The target is a bacterial cupin type-2 domain-containing protein.

Target sequence: MVNRVPFQAPTSSRPGVHLHEADFTAFGAGRVPFEGGRFTLEPGATSKPDTHQVSECWMIAGGSGLLTYDGAEHPVTAGDYVFFEPQKTHFIHNNGAELLTIHTVWWLEQG

Starting minibinder: MTEKERILLKKHQDAFKWFLDQYLAEFEGDPEKKARAQEGVDMLMAWAESPEFKKKALELIREEQGR

This is the structural model for those sequences.
């Protein structure tokens, strides 16, 4: 019985920012209609500003950060979730002392 | 929808649920944060059970089967 989704080797868009994409093929489902991953930021790191056509939800798993979404700043902490509408620019800065860990899922509104 | 398609659709929903359960496990021992995290998980599971999710999943299943 498999109770965990495995994560692939990390990729990094900038120093201290790492994405581990989830591998859903381990469940024998084939290609699923969503993507997911675990996104980490070391203290002081800032993610690359991102604008995309997918819907995306960040689920803060650990630490805290300062989210900029559509030009406005929002403090976030573990347990929070944030939904990003398509075409809205977002990025996050780890202004804390702990690793900021975010689980994320995203999907296209059209296939 | 065929029985094979139903089984594969369930696997798509289960894969999503297991990923969300992995997130919730981060909050064992912190009931207040777990309750807050559960709100986000509930919203996402509602999407996974929606007609929209099912339509997209079936399209992918049928493509892989050559249908």
């Amino acid at each position: 019985m498999v109770n965990r989704v495995p994560f692939q080797a990390p990729t990094s868009s900038r120093p201290g920012v790492h994405l581990h994409e989830a591998d859903f093929t381990a469940f024998g489902a084939g290609r699923v209609p969503f993507e997911g991953g675990r996104f980490t930021l070391e203290p002081g790191a800032t993610s690359k500003p991102d604008t995309h056509q997918v819907s995306e939800c960040w689920m803060i798993a650990g630490g805290s950060g300062l989210l900029t979404y559509d030009g406005a700043e929002h403090p976030v902490t573990a347990g929070d979730y944030v939904f990003f509408e398509p075409q809205k620019t977002h990025f996050i800065h780890n202004n804390g002392a702990e690793l900021l860990t975010i689980h994320t899922v995203w999907w296209l509104e059209q296939g | 929808m065929t029985e094979k398609e139903r089984i594969l659709l369930k696997k798509h929903q289960d894969a999503f649920k297991w990923f969300l359960d992995q997130y919730l496990a981060e909050f064992e021992g912190d009931p207040e944060k777990k309750a807050r995290a559960q709100e986000g998980v509930d919203m996402l599971m509602a999407w996974a059970e929606s007609p929209e999710f099912k339509k997209k999943a079936l399209e992918l299943i049928r493509e892989e089967q050559g249908r």

All structures and binding effects described here are computed predictions, not experimental measurements.

## Candidate 1: A15F/A37N

Binder A15, in helix 1, rests against target F27, while A37 in helix 2 only grazes target G79. In this model, A15F/A37N appears to leave the binder far worse at binding the target. No reliable bound arrangement emerges, so there are no new contacts to read. A phenyl ring may not fit where a methyl group meets the target, though either mutation could be responsible.

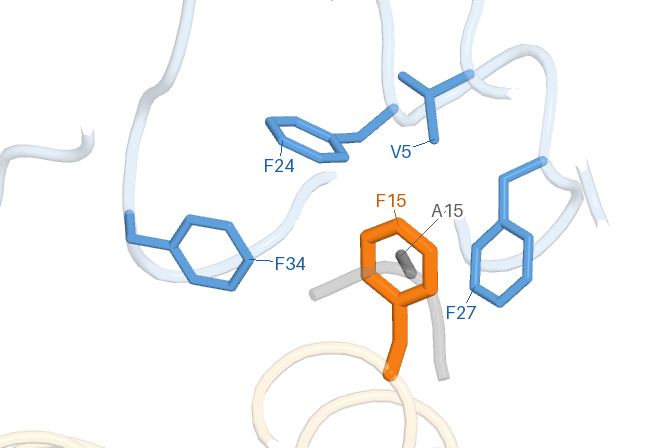
A15F near target V5, F24, F27 and F34, with the old side chain gray, the new one orange and target residues blue. In every panel, a dashed line is a polar contact in that particular model; some don't hold up in repeat predictions, and the text doesn't count them.

## Candidate 2: F27Y/A57V

The binder's own F27, in helix 1, lies on target A61, A78 and G79, and A57 in helix 3 touches target P33. All told, the F27Y/A57V variant is predicted to bind much more weakly. The model cannot place it with confidence. Both mutations add bulk at existing contacts, so crowding is plausible but unconfirmed.

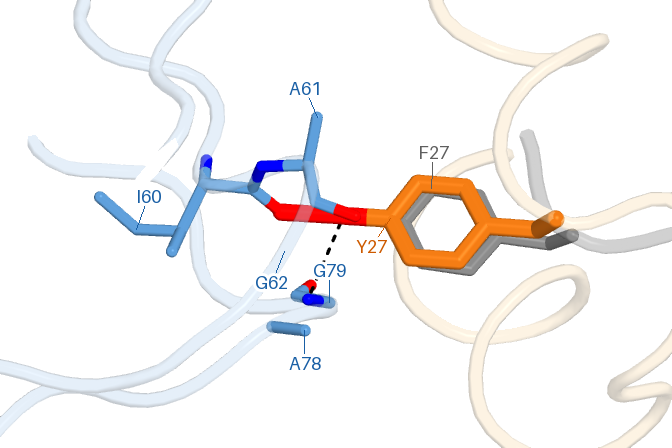
Binder F27Y near target I60, A61, G62, A78 and G79.

## Candidate 3: K33F/L44V

In binder helix 2, K33 skims target A78 and G79, while L44 sits against target C57, M59, V105 and W107. Against the parent, still the starting design, K33F/L44V is predicted to make a poorer binder. F33 remains peripheral. V44 keeps C57 and picks up F83 but loses M59, V105 and W107, suggesting that valine is too short to fill this hydrophobic patch.

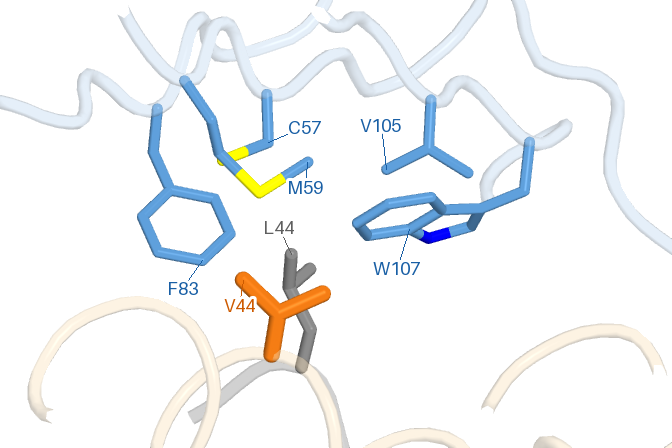
L44V among target C57, M59, F83, V105 and W107.

## Candidate 4: K11R/K56E

Binder K11 in helix 1 touches target A29, and K56 in helix 3 hydrogen-bonds to the backbone of target L108 and E109. With K11R/K56E, binding is expected to stay about level with the parent. R11 keeps A29 and adds a hydrogen bond to the target G28 backbone, while E56 gives up the lysine's bonds and rests on target P33. These polar contacts may be worth little, or the changes may cancel.

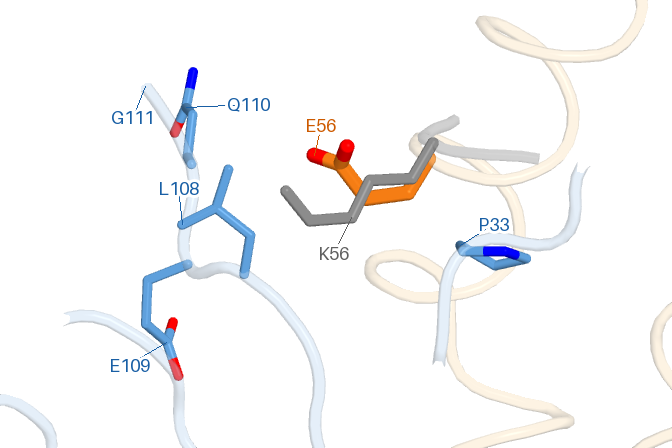
K56E near target P33, L108, E109, Q110 and G111.

## Candidate 5: K11Q/Q22E

Binder K11 contacts target A29, and Q22, further along helix 1, lies against target R4 and V5. In this model, K11Q/Q22E appears to leave binding essentially unchanged. Q11 still touches A29, so that contact seems not to need a charge. E22 contacts target V5 and H103 and forms no salt bridge with R4, which may be why the added acid brings no benefit.

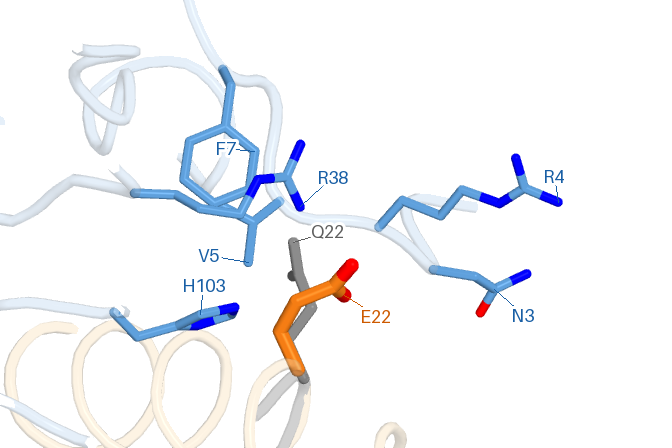
Q22E near target N3, R4, V5, F7, R38 and H103.

## Candidate 6: R36K/M43F

In binder helix 2, R36 touches target G79 and forms a salt bridge with D80, while M43 lies on target Y81. All told, the R36K/M43F variant is predicted to bind more strongly, and it becomes the parent.

K36 preserves the salt bridge and also packs against D80. F43 extends from Y81 to target F83, and binder E26 gains a hydrogen bond to target H103. Fuller coverage of the two aromatic rings is a plausible reason for the gain, though neither mutation is tested alone.

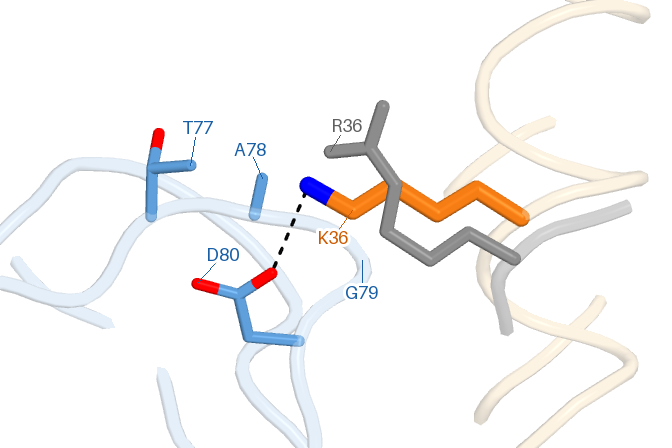
R36K beside target T77, A78, G79 and D80.

## Candidate 7: L20N/L44Q

Binder L20 in helix 1 and L44 in helix 2 both contact target M59, and L44 also reaches C57, V105 and W107. Against the parent, L20N/L44Q is predicted to make a far poorer binder. N20 hardly reaches M59, Q44 retains only C57, and binder F43 loses target F83. Amides pay a price for leaving water, and this nonpolar surface probably offers them little in return.

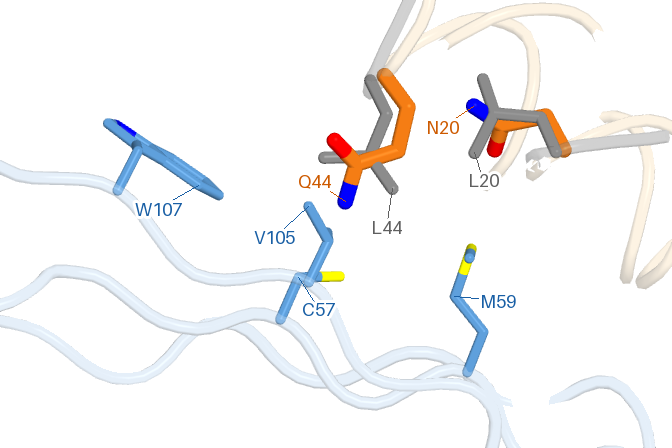
L44Q and L20N facing target C57, M59, V105 and W107.

## Candidate 8: F16W/Y23N

In binder helix 1, F16 contacts target F34 and V105. Y23 covers target M59, I60, A61 and H103 and hydrogen-bonds to the I60 backbone. With F16W/Y23N, binding is expected to decrease relative to the parent.

W16 keeps its partners and adds target W107. N23 stays on M59 and hydrogen-bonds to H103 but loses I60 and A61, and binder E26 loses its bond to H103. The missing tyrosine ring is a likely cost, although tryptophan's bulk may also contribute.

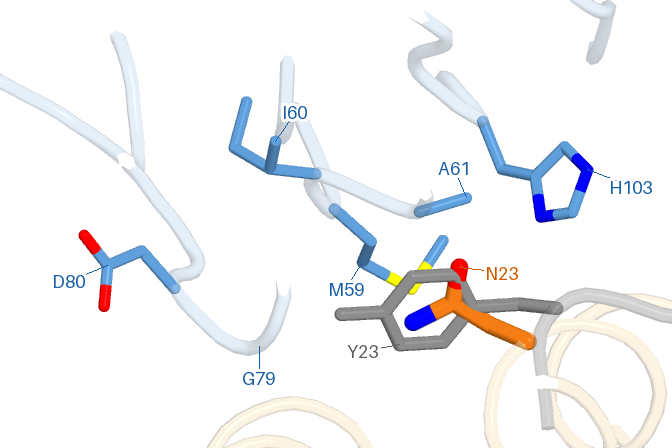
Y23N near target M59, I60, A61, G79, D80 and H103.

## Candidate 9: E26R/F43L

Binder E26 in helix 1 forms a salt bridge with target R38, touches A61 and hydrogen-bonds to H103, while F43 covers target Y81 and F83. In this model, E26R/F43L appears to leave the binder no better or worse at binding.

R26 keeps only A61, but L43 holds both aromatic partners, so position 43 may not need a ring. Binder Y23 trades its bond to target I60 for the G79 and D80 backbones, and binder E39 hydrogen-bonds to Y81, perhaps offsetting the lost salt bridge.

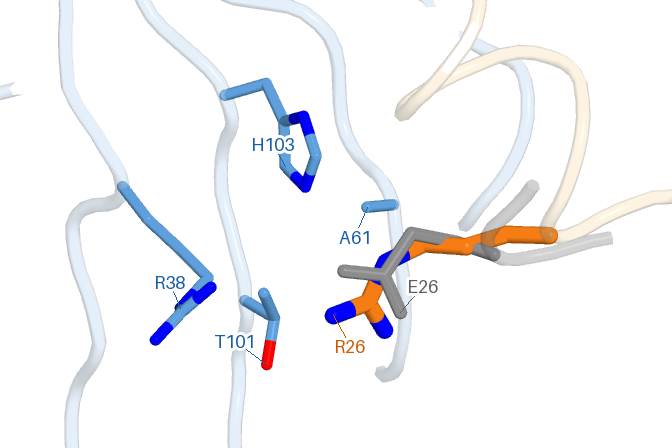
E26R near target R38, A61, T101 and H103.

## Candidate 10: W18A/F19L

Binder W18 in helix 1 spreads over target V2, R4, V5, F24 and F27. Its neighbor F19 meets target F7, A22, F24, G36, G37 and H103 through V105. All told, the W18A/F19L variant is predicted to bind about as well as the parent.

A18 retains only target F27, and L19 keeps F7, F24 and G36. Binder Q22 picks up target R4 and V5, including a backbone hydrogen bond, which may compensate in part. The contacts do not fully explain why losing so much packing costs so little.

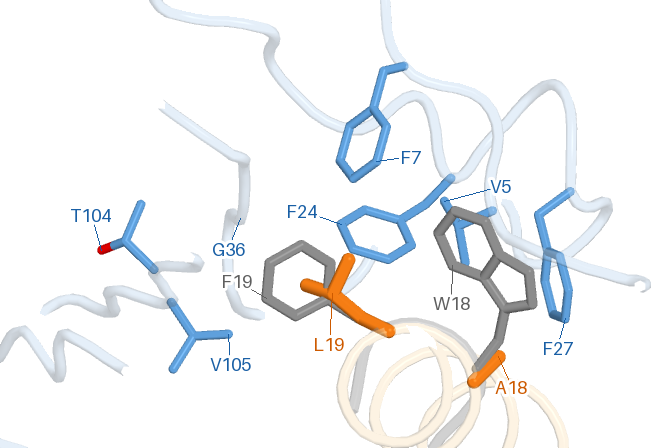
F19L and W18A near target V5, F7, F24, F27, G36, T104 and V105.

## Candidate 11: F19V/Q22M

Binder F19 occupies the site around target F7, F24 and V105, while Q22 only brushes target R4 and H103 in this parent. Against the parent, F19V/Q22M is predicted to make a comparable binder. V19 touches just F24 and V105, and M22 remains marginal. Position 19 again accepts a smaller hydrophobic residue, so its broad contact seems to overstate the need for phenylalanine.

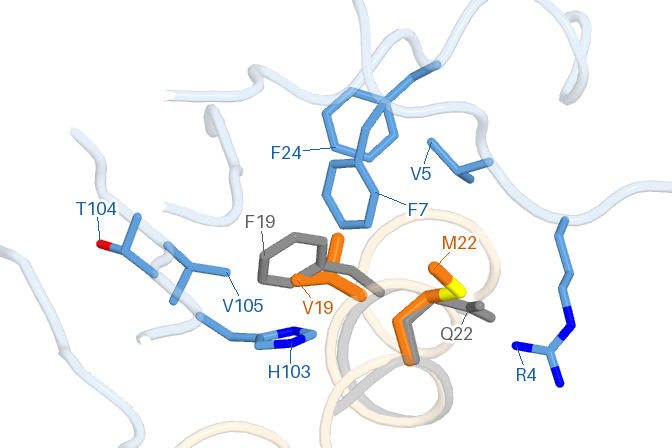
F19V and Q22M near target R4, V5, F7, F24, H103, T104 and V105.

## Candidate 12: D14K/E52D

Binder D14 in helix 1 grazes target F27, and E52 in helix 3 grazes target E109 and Q110. With D14K/E52D, binding is expected to stay about level. Neither new residue holds a steady contact, and binder Q22 and F19 take over from W18 around target R4 and V5. Both mutated sites probably face mostly solvent, where charge and length matter little.

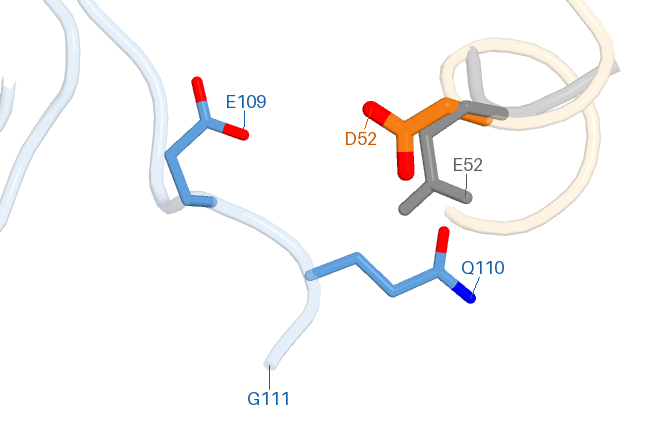
E52D near target E109, Q110 and G111.

## Candidate 13: Y23T/A37N

Binder Y23 spans target M59 to A61 and H103, with its hydrogen bond to the I60 backbone, while A37 is just within reach of target G79. In this model, Y23T/A37N appears to leave the binder worse at binding.

T23 keeps M59 and A61 and hydrogen-bonds to H103 but loses I60, and N37 makes only glancing contacts. Binder E26 loses its polar links to target R38 and H103, and F43 loses target Y81. As in candidate 8, a short polar residue bonded to H103 seems a poor substitute for tyrosine.

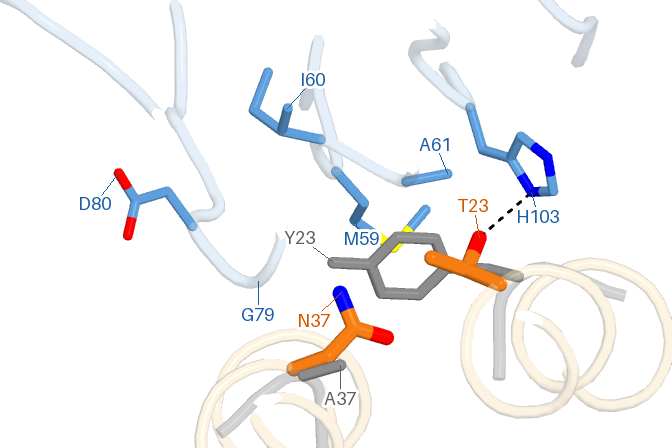
Y23T and A37N near target M59, I60, A61, G79, D80 and H103.

## Candidate 14: F27L/K36E

Binder F27 covers target A61, A78 and G79, and K36 pairs with target D80. All told, the F27L/K36E variant is predicted to bind much like the parent. L27 keeps only A61, E36 puts a negative charge near D80, and binder F43 loses target F83. These contacts do not explain the tolerance, but it suggests that the salt bridge is dispensable.

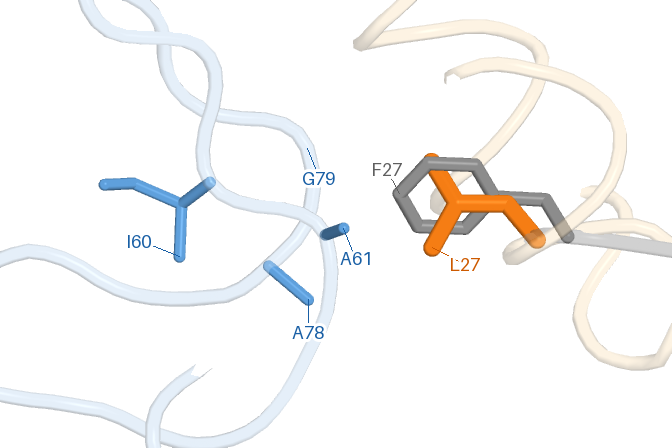
Binder F27L near target I60, A61, A78 and G79.

## Candidate 15: H12E/E26D

Binder H12 in helix 1 lies along the target loop at A29, V32 and P33 and hydrogen-bonds to the A29 backbone. Binder E26 engages target R38, A61 and H103. Against the parent, H12E/E26D is predicted to make a poorer binder.

E12 retains only V32, and D26 has no lasting contact. Unlike histidine, a charged glutamate cannot donate a hydrogen bond to a backbone carbonyl. Since position 26 tolerates arginine in candidate 9, H12E is the likelier cause.

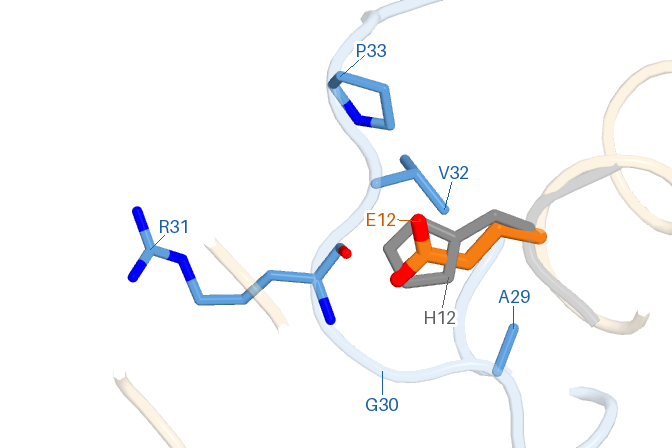
H12E beside target A29, G30, R31, V32 and P33.

## Candidate 16: L20D/F43M

Binder L20 rests on target M59, and F43 on target Y81 and F83. With L20D/F43M, binding is expected to fall below the parent's. D20 nearly loses M59, while M43, the starting residue, again reaches Y81 without F83. A carboxylate beside a nonpolar surface and thinner aromatic coverage could each contribute.

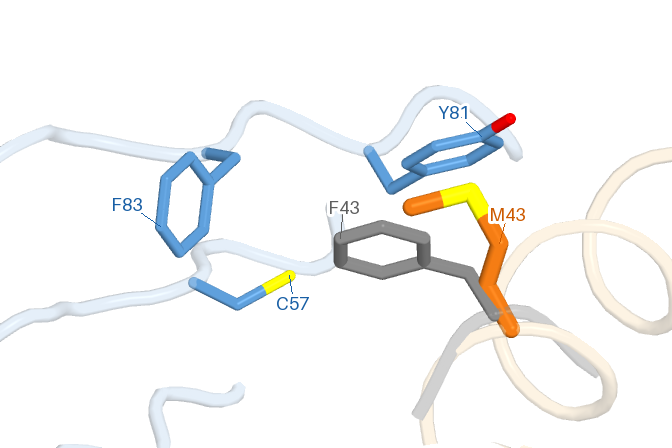
F43M near target C57, Y81 and F83.

## Candidate 17: E26D/E52Q

Binder E26 makes polar contacts with target R38 and H103, while E52 sits at the fringe by target E109 and Q110. In this model, E26D/E52Q appears to leave binding about the same. The shorter D26 loses its salt bridge and hydrogen bond, and Q52 has no stable partner. Those bonds therefore seem to add little, which strengthens the case against H12E in candidate 15.

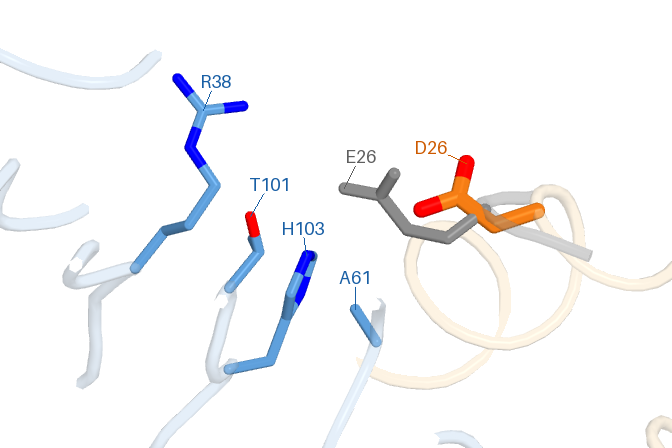
E26D near target R38, A61, T101 and H103.

## Candidate 18: F16L/L60I

Binder F16 contacts target F34 and V105, and L60 in helix 3 lies on target R31, V32 and P33. All told, the F16L/L60I variant is predicted to bind more strongly, and it becomes the parent.

L16 keeps both partners, while I60 keeps R31 and P33 but leaves V32. Binder W18 gains target P6 and A26, and F19 gains V5, although some packing on A29 and the salt bridge to R38 disappear. The smaller leucine may let helix 1 settle more snugly, but the gain belongs to the pair.

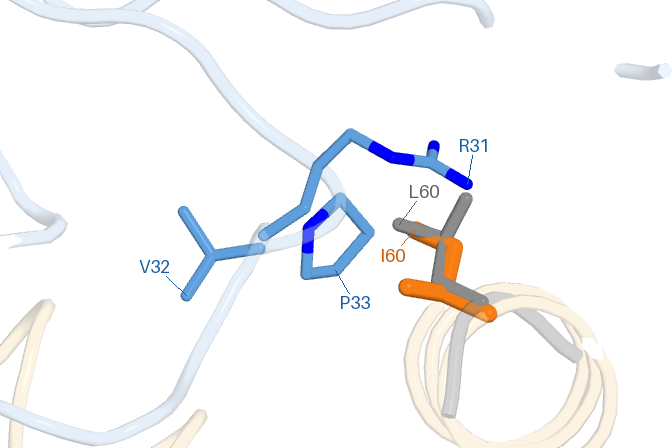
Binder L60I beside target R31, V32 and P33.

## Candidate 19: L20V/F53H

Binder L20 contacts target M59, and F53 in helix 3 covers target P33 and F34. Against the parent, L20V/F53H is predicted to make a far poorer binder. V20 only skims M59, so hydrophobicity without leucine's reach may be insufficient. H53 keeps both partners, but its more polar ring probably suits them less well. The two effects cannot be separated.

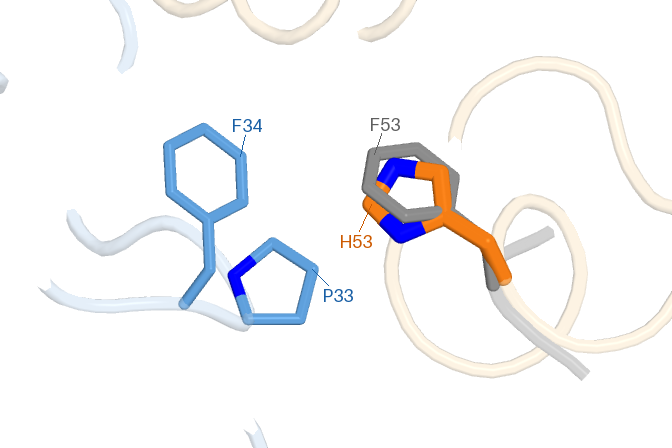
F53H against target P33 and F34.

## The resulting design

Candidate 18 is the best design overall, carrying F16L/R36K/M43F/L60I. It is predicted to bind better than the start, with a confidently modelled interface.

Final sequence: MTEKERILLKKHQDALKWFLDQYLAEFEGDPEKKAKAQEGVDFLMAWAESPEFKKKALEIIREEQGR

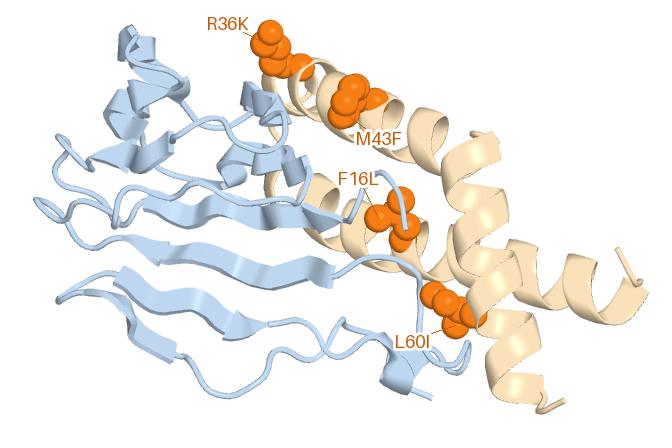
The final complex, with the target pale blue, the binder pale orange and side chains that differ from the start as orange spheres.

## What the target wants

The predictions favor hydrophobic coverage of the target strands around C57, M59, V105 and W107, with leucine at binder positions 20 and 44. Every candidate that shortens either one or makes it polar fares worse, though always alongside another mutation. The same holds for binder Y23, which covers target M59 to A61 and bonds to the I60 backbone. Binder position 43 appears to suit phenylalanine or leucine, reaching both target Y81 and F83.

Along the target loop from A29 to F34, the predictions favor binder H12 for backbone hydrogen bonding, F53 for nonpolar packing, and L16 together with I60. Binder W47, against target F34 and W107, is untested. Added bulk at binder positions 15, 27 and 57 is best treated with caution, since the candidates carrying it have no reliable modelled complex.

Binder positions 18, 19 and 27 accept smaller nonpolar residues in the combinations tried, and positions 11, 14, 22, 26, 36, 52 and 56 tolerate changes of charge. Overall, predicted binding seems to depend more on well-fitted nonpolar side chains at the center than on salt bridges at the rim.